# A nanobody on the loops of a blue copper domain

The target was a blue (type 1) copper domain-containing protein from Chloroflexota. Its site, built largely from loops, mixed valines, leucines and prolines with exposed backbone and scattered charges. The chemical problem was to cover this uneven surface without burying polar groups that lacked partners.

Target sequence: MLSGVPWLTGCGGAAEPIVEMGDGVQFDPLTLTVKVGATVTWQNTSTGMVHTATGDPAAVVDPANVRLPAGAAPWDSGPIRGGGSWSYRFDLPGEYRYCCVPHELAGMVATIVVEP

Starting nanobody sequence: QVQLVESGGGSVQAGGSLRLSCAASGRSISTFAVAWFRQAPGKERENVAVINPSGSKTYYAESVKGRFTISRDNAKNTVYLQMNSLKPEDTAVYYCAAFDLTDRGGRLLPTEVYWGQGTQVTVSS

Predicted structure:
Amino acid sequence: MLSGVPWLTGCGGAAEPIVEMGDGVQFDPLTLTVKVGATVTWQNTSTGMVHTATGDPAAVVDPANVRLPAGAAPWDSGPIRGGGSWSYRFDLPGEYRYCCVPHELAGMVATIVVEP
Amino acid sequence: QVQLVESGGGSVQAGGSLRLSCAASGRSISTFAVAWFRQAPGKERENVAVINPSGSKTYYAESVKGRFTISRDNAKNTVYLQMNSLKPEDTAVYYCAAFDLTDRGGRLLPTEVYWGQGTQVTVSS
Repeated sequence: MLSGVPWLTGCGGAAEPIVEMGDGVQFDPLTLTVKVGATVTWQNTSTGMVHTATGDPAAVVDPANVRLPAGAAPWDSGPIRGGGSWSYRFDLPGEYRYCCVPHELAGMVATIVVEP
Repeated sequence: QVQLVESGGGSVQAGGSLRLSCAASGRSISTFAVAWFRQAPGKERENVAVINPSGSKTYYAESVKGRFTISRDNAKNTVYLQMNSLKPEDTAVYYCAAFDLTDRGGRLLPTEVYWGQGTQVTVSS
């Protein structure tokens, strides 16, 4: 048992899930697994590059780069500038494939796995 | 292991045209996606256009759509940006970038990104 403030440090892995988008023009991690109800934050860590986190098949060049679970609404961060961030809450379980619109054809595609 | 050299920049009056080239050496970039970026002083670097490895799919920023055309000649290991109807707002350093894509779990993902040193485009009114 640690002395001082008991178990406040044990209040359940409270760090929110983060996806970084950097000068390497990729999402990090490429696959992120969360539980239903989690909020994921995309952070643009680049030195001035614009990124998006886009889960909308109508907004992309190749609709195969986006896949949503049945019943899930499409989502799109819009432009996230260097040093900026955007967050989204996932309320339906399933696999979400998404991409960065400006960099989709450069392979900037990733996955959120939402477990029940 | 891939070197990219941009050329074709210069000064032109508004309404004019320029054609940029991005010549690759060291390795073939026929399996790479290639993008053009630009950066004006005091502004963020922006993606202008992207072309997939085969050249069958392209993306353009809204600000250049209908005026710029990206193309590739894989036999020459070169990618081009044709810039028509140029505006003073197009003034920037233009960079090409090549994305080495590999198949991972049925998706093409970049493993390396190579950048050129840039070429200046100046459009006077």

Residues are numbered sequentially along each chain, rather than by an antibody convention. All structures and binding effects described here came from prediction, and none was measured.

## CDR2 and the base of CDR3

The variant T58I/F99M was predicted to bind far worse than the starting design. Binder Thr58 in CDR2 had only grazed target Val61 and Leu105, whereas Phe99 in CDR3 had packed against target Val25 and Ala106. No reliable pose emerged, and either substitution could have been responsible.

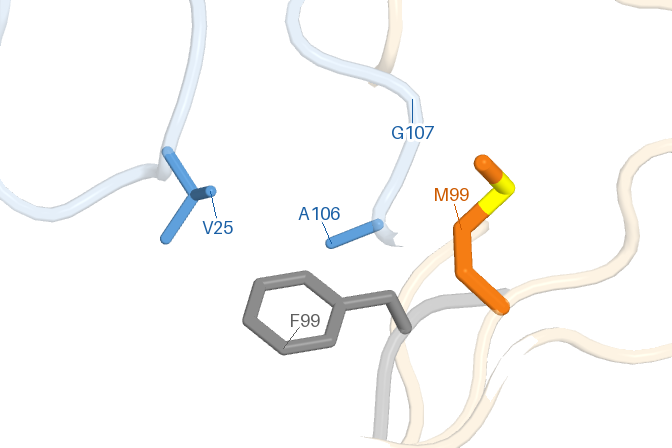
F99M beside target Val25, Ala106 and Gly107, with the old side chain gray, the new one orange and target residues blue. Only one of the repeated predictions is pictured each time, with dashes for its possible hydrogen bonds; the text counts only contacts that most of the models share.

Y59L/L101V also ranked far worse. Binder Tyr59 had lain against target Val61, Val101 and Pro102, while binder Leu101 skimmed target Leu105 to Gly107. The variant could not be placed with confidence. Losing the broad aromatic face was a plausible cause, although both side chains had shrunk.

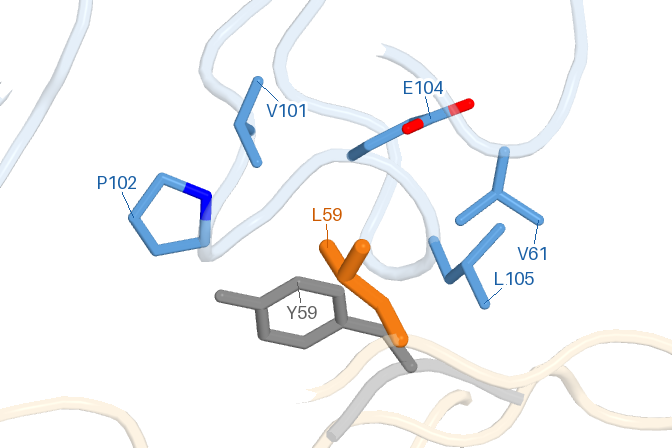
Y59L near target Val61, Val101 and Pro102.

F99M alone was computed to be strongly unfavorable, again without a dependable pose. This substitution was therefore enough to account for the first result. Methionine is nonpolar but flexible, which suggested that target Val25 and Ala106 favored the rigid, flat shape of the ring.

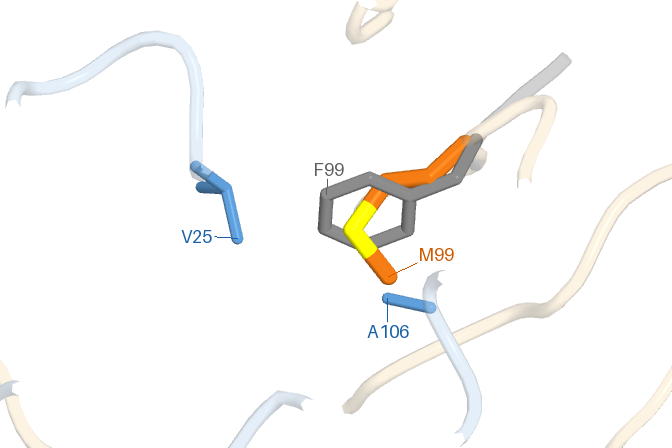
F99M with target Val25 and Ala106.

## The middle of CDR3

L101D/R104I was predicted to bind worse than the starting design. In a different pose, binder Asp101 hydrogen-bonded to target His103, replacing leucine's light contacts; binder position 104 had no lasting contact with either side chain. The new bond may not have repaid the cost of stripping water from a carboxylate.

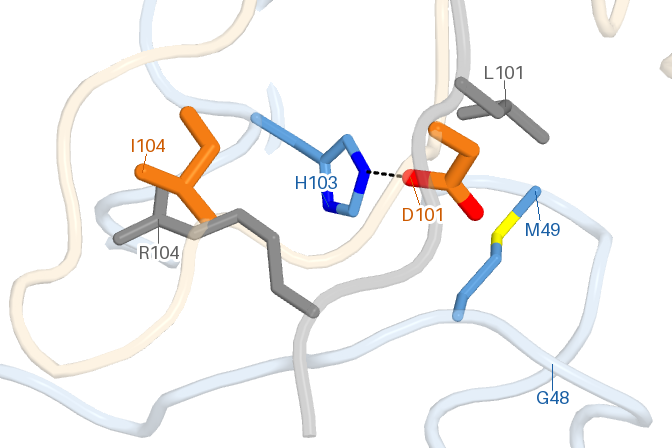
L101D/R104I with target Gly48, Met49 and His103.

G106R ranked better and became the current lead. Neither glycine nor arginine held a steady contact there, but the pose shifted. Binder Glu44 stopped packing on target Arg81, and binder Arg107 was no longer close to the like charge of target Arg97. Relieved repulsion, or a less flexible loop, may have helped indirectly.

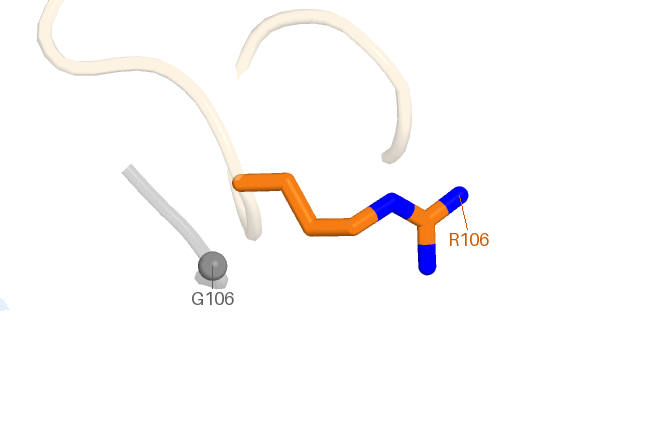
G106R, with no target residue near enough to be drawn.

Against this lead, L101N/L109I was computed to be highly unfavorable. Binder Leu101 had by now packed on target Ala106, and Leu109 had brushed target Gln26 and Leu30. With no trustworthy pose, a polar amide in place of nonpolar packing was only a possible explanation.

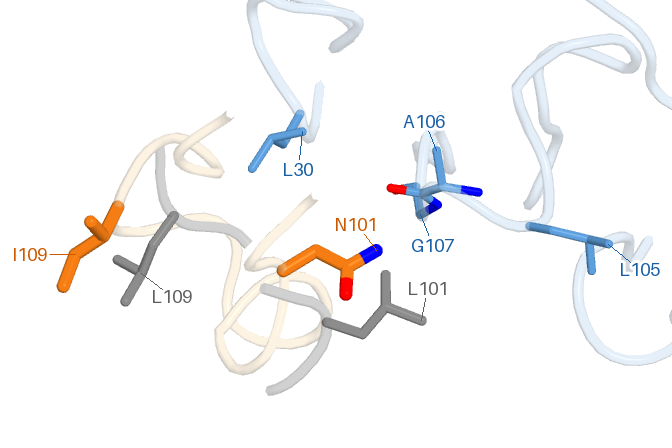
L101N/L109I near target Leu30, Leu105, Ala106 and Gly107.

## Position 57 and the later part of CDR3

K57L/V113I was predicted to bind far better and became the current lead, retaining Arg106. In CDR2, Leu57 kept lysine's packing on target Val61 and Leu105 but gave up its salt bridge to target Asp62. In CDR3, Ile113 packed on target Gly24 and Val25, where valine had barely reached Gly24. Binder Tyr59 also gained packing on target Val101. Better nonpolar fit apparently outweighed the ion pair, though the credit could not be divided.

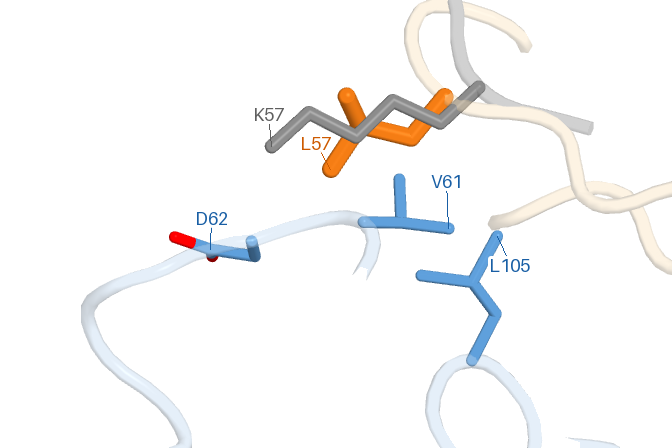
K57L with target Val61, Asp62 and Leu105.

G105S/L108T ranked worse than the current lead. Binder position 105 lost its faint contact with target Gly107, while binder Thr108 just reached target Leu30, where leucine had made no steady contact. Such small differences did not explain the result.

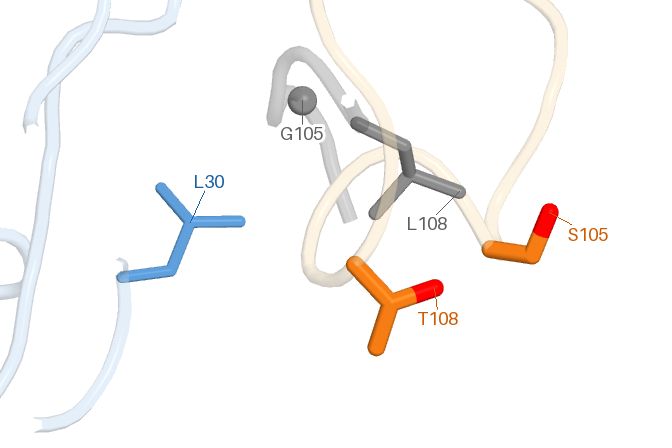
G105S/L108T with target Leu30.

For L57F/R107H, the computed effect was strongly unfavorable, and no credible pose was found. Besides Leu57, the variant replaced binder Arg107, which in the lead hydrogen-bonded to the backbone of target Gly24 and Val25 and packed on target Ala106. Histidine may have been too short for those bonds, or phenylalanine too bulky for leucine's place.

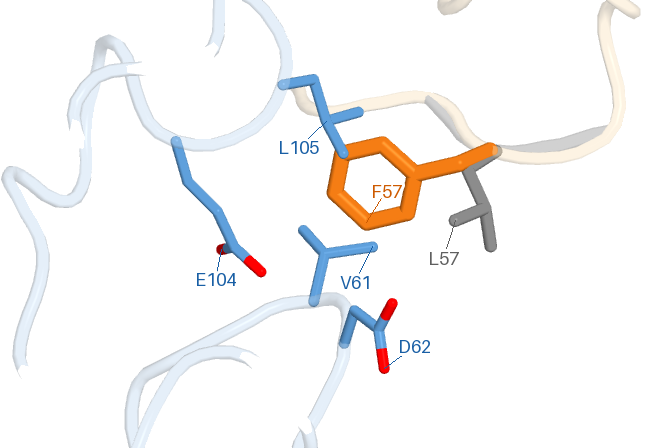
L57F near target Val61, Asp62 and Leu105.

L57H/R106F was predicted to bind worse. Binder His57 still packed on target Val61 and Leu105, and binder position 106 traded a glancing contact with target Gly107 for one with Arg97. Binder Leu108 gained packing on target Val109 and Ala110, as did binder Pro110 on target Leu30, but Ile113 left target Val25. That loss, or histidine's polarity, may have outweighed the gains.

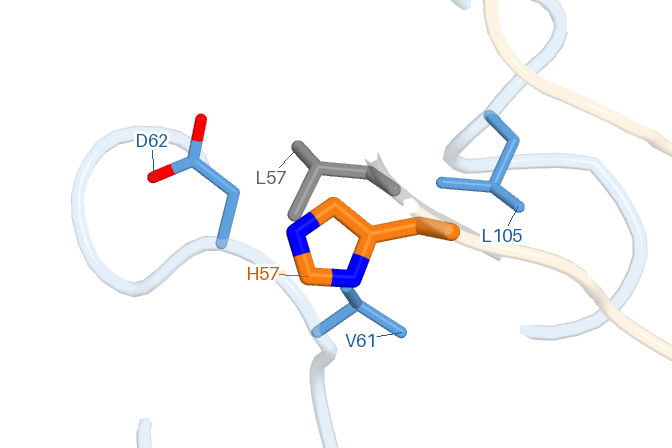
L57H with target Val61, Asp62 and Leu105.

L57G/I113V ranked far worse. Binder Gly57 lost target Val61 and scarcely met Leu105, while binder Val113 returned to grazing target Gly24. Both nonpolar contacts had thinned together, consistent with a need for side chains large enough to reach these surfaces.

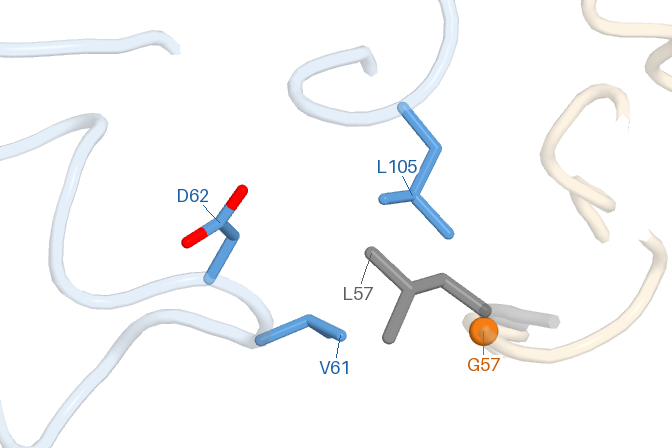
L57G beside target Val61, Asp62 and Leu105.

## CDR3 and its neighboring loops

L101K/R107W was computed to be strongly unfavorable. Binder Lys101 packed on target Ala106 and hydrogen-bonded to its backbone, more than leucine's light touch had offered. Binder Trp107, however, lost arginine's bonds to target Gly24 and Val25 and only skimmed target Leu30. The gain at 101 seemingly could not replace that anchor.

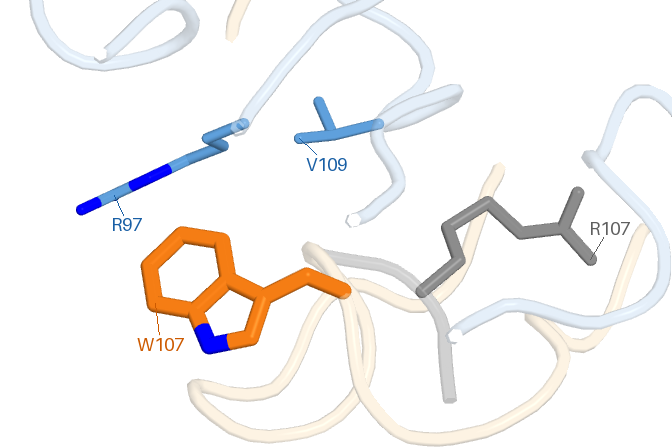
R107W with target Arg97 and Val109.

R106L/T111L was predicted to bind far worse. In a shifted pose, binder Leu106 grazed target Arg97. Binder Leu111 packed on target Gln26 and Gly107 and made a backbone hydrogen bond to Gln26, where threonine had hardly touched. Despite further packing gains elsewhere, binder Glu44 lost its salt bridge to target Arg81, and Ile113 left target Gly24 and Val25. New contacts had apparently displaced more useful ones.

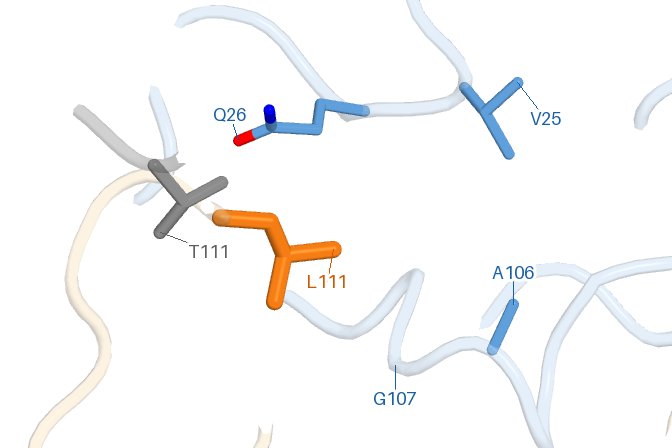
T111L near target Val25, Gln26, Ala106 and Gly107.

D100E/L109R ranked better and was carried forward as the current lead. Neither new side chain contacted the target steadily, and binder position 109 gave up packing on target Gln26 and Asp28. Binder Arg106, however, gained a hydrogen bond to target Asn65, so the benefit may have come from a rearranged loop.

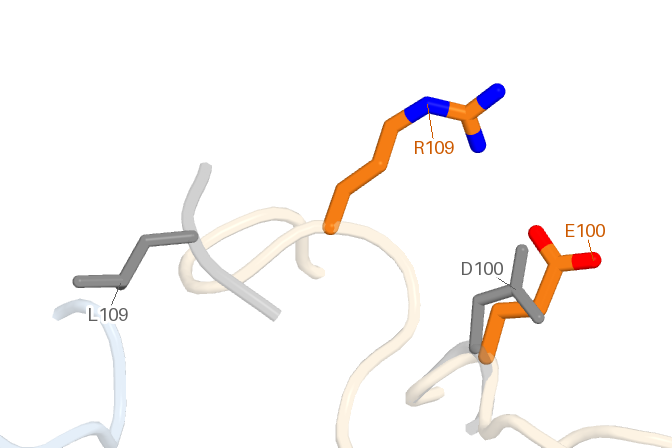
D100E/L109R, with no target residue within drawing range.

A33G, in CDR1, was computed to be unfavorable against the new lead. Alanine had lightly touched target Leu105 and Ala106; glycine reached only Leu105. Binder Leu57 gained packing on target Asp62, but Arg106 lost its bond to target Asn65. The methyl group may have helped hold the loops in place.

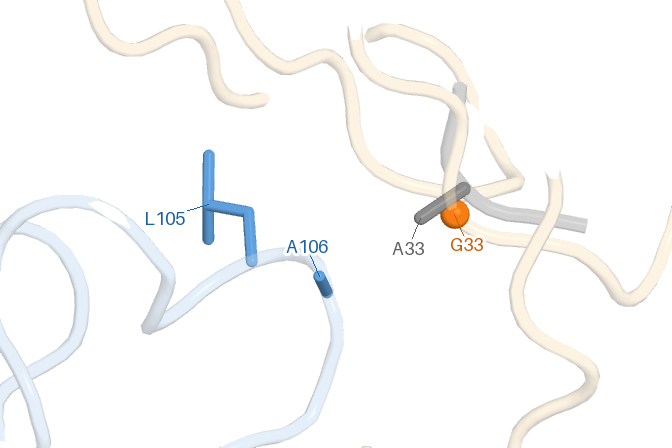
A33G with target Leu105 and Ala106.

Y59F/R107G was predicted to bind far worse. Binder Phe59 preserved tyrosine's packing on target Val101 and Pro102. Binder Gly107 lost arginine's backbone bonds and its packing on target Gly107, and binder Arg106 left target Val109. The contacts pointed to position 107, although a role for the tyrosine hydroxyl was not excluded.

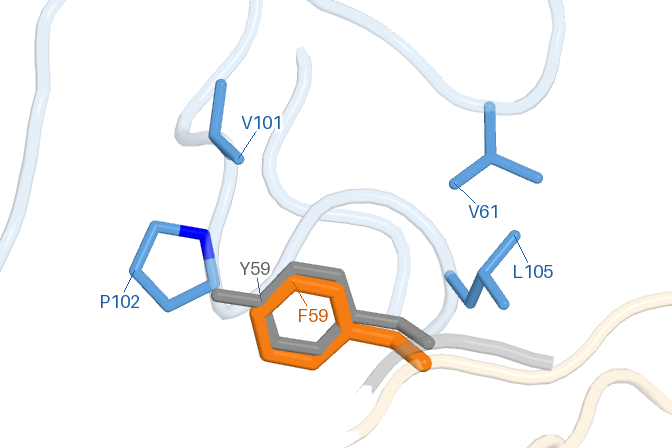
Y59F near target Val61, Val101, Pro102 and Leu105.

## The assembled interface

The best design carried K57L/D100E/G106R/L109R/V113I. It ranked far better than the start, and its interface was modelled with confidence.

Final nanobody sequence: QVQLVESGGGSVQAGGSLRLSCAASGRSISTFAVAWFRQAPGKERENVAVINPSGSLTYYAESVKGRFTISRDNAKNTVYLQMNSLKPEDTAVYYCAAFELTDRGRRLRPTEIYWGQGTQVTVSS

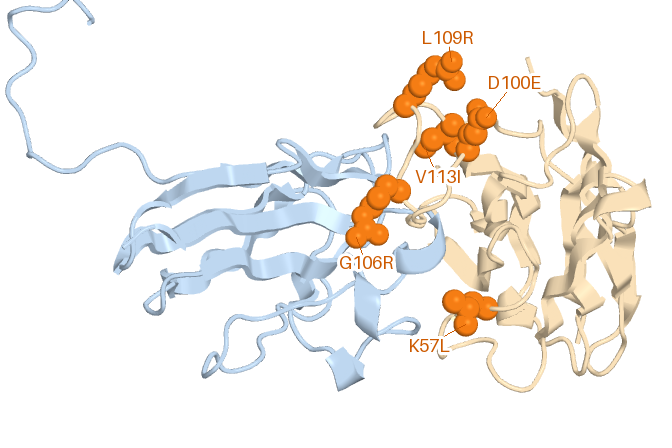
The whole final complex, with the target pale blue, the binder pale orange and side chains differing from the start as orange spheres.

The predictions favored aliphatic binder side chains at 57 and 113: leucine against target Val61 and Leu105, and isoleucine against target Gly24 and Val25. They also favored aromatic rings, with binder Phe99 on target Val25 and Ala106, and Tyr59 on target Val101 and Pro102. Only the preference at 99 was tested alone.

Among polar contacts, the predictions favored binder Arg107 bonding to the backbone of target Gly24 and Val25, and Arg106 reaching target Asn65 despite the nearby charge of target Arg97. The framework contributed untested contacts: Phe37 and Asn47 at target His103, Trp115 on target Met49, and Glu44 paired with target Arg81.

The changes to avoid, on these predictions, were methionine at binder position 99 and glycine at 33. Every variant replacing Leu101 or Arg107 also ranked worse, though always with a second substitution. Added contacts offered little when the established ones were lost.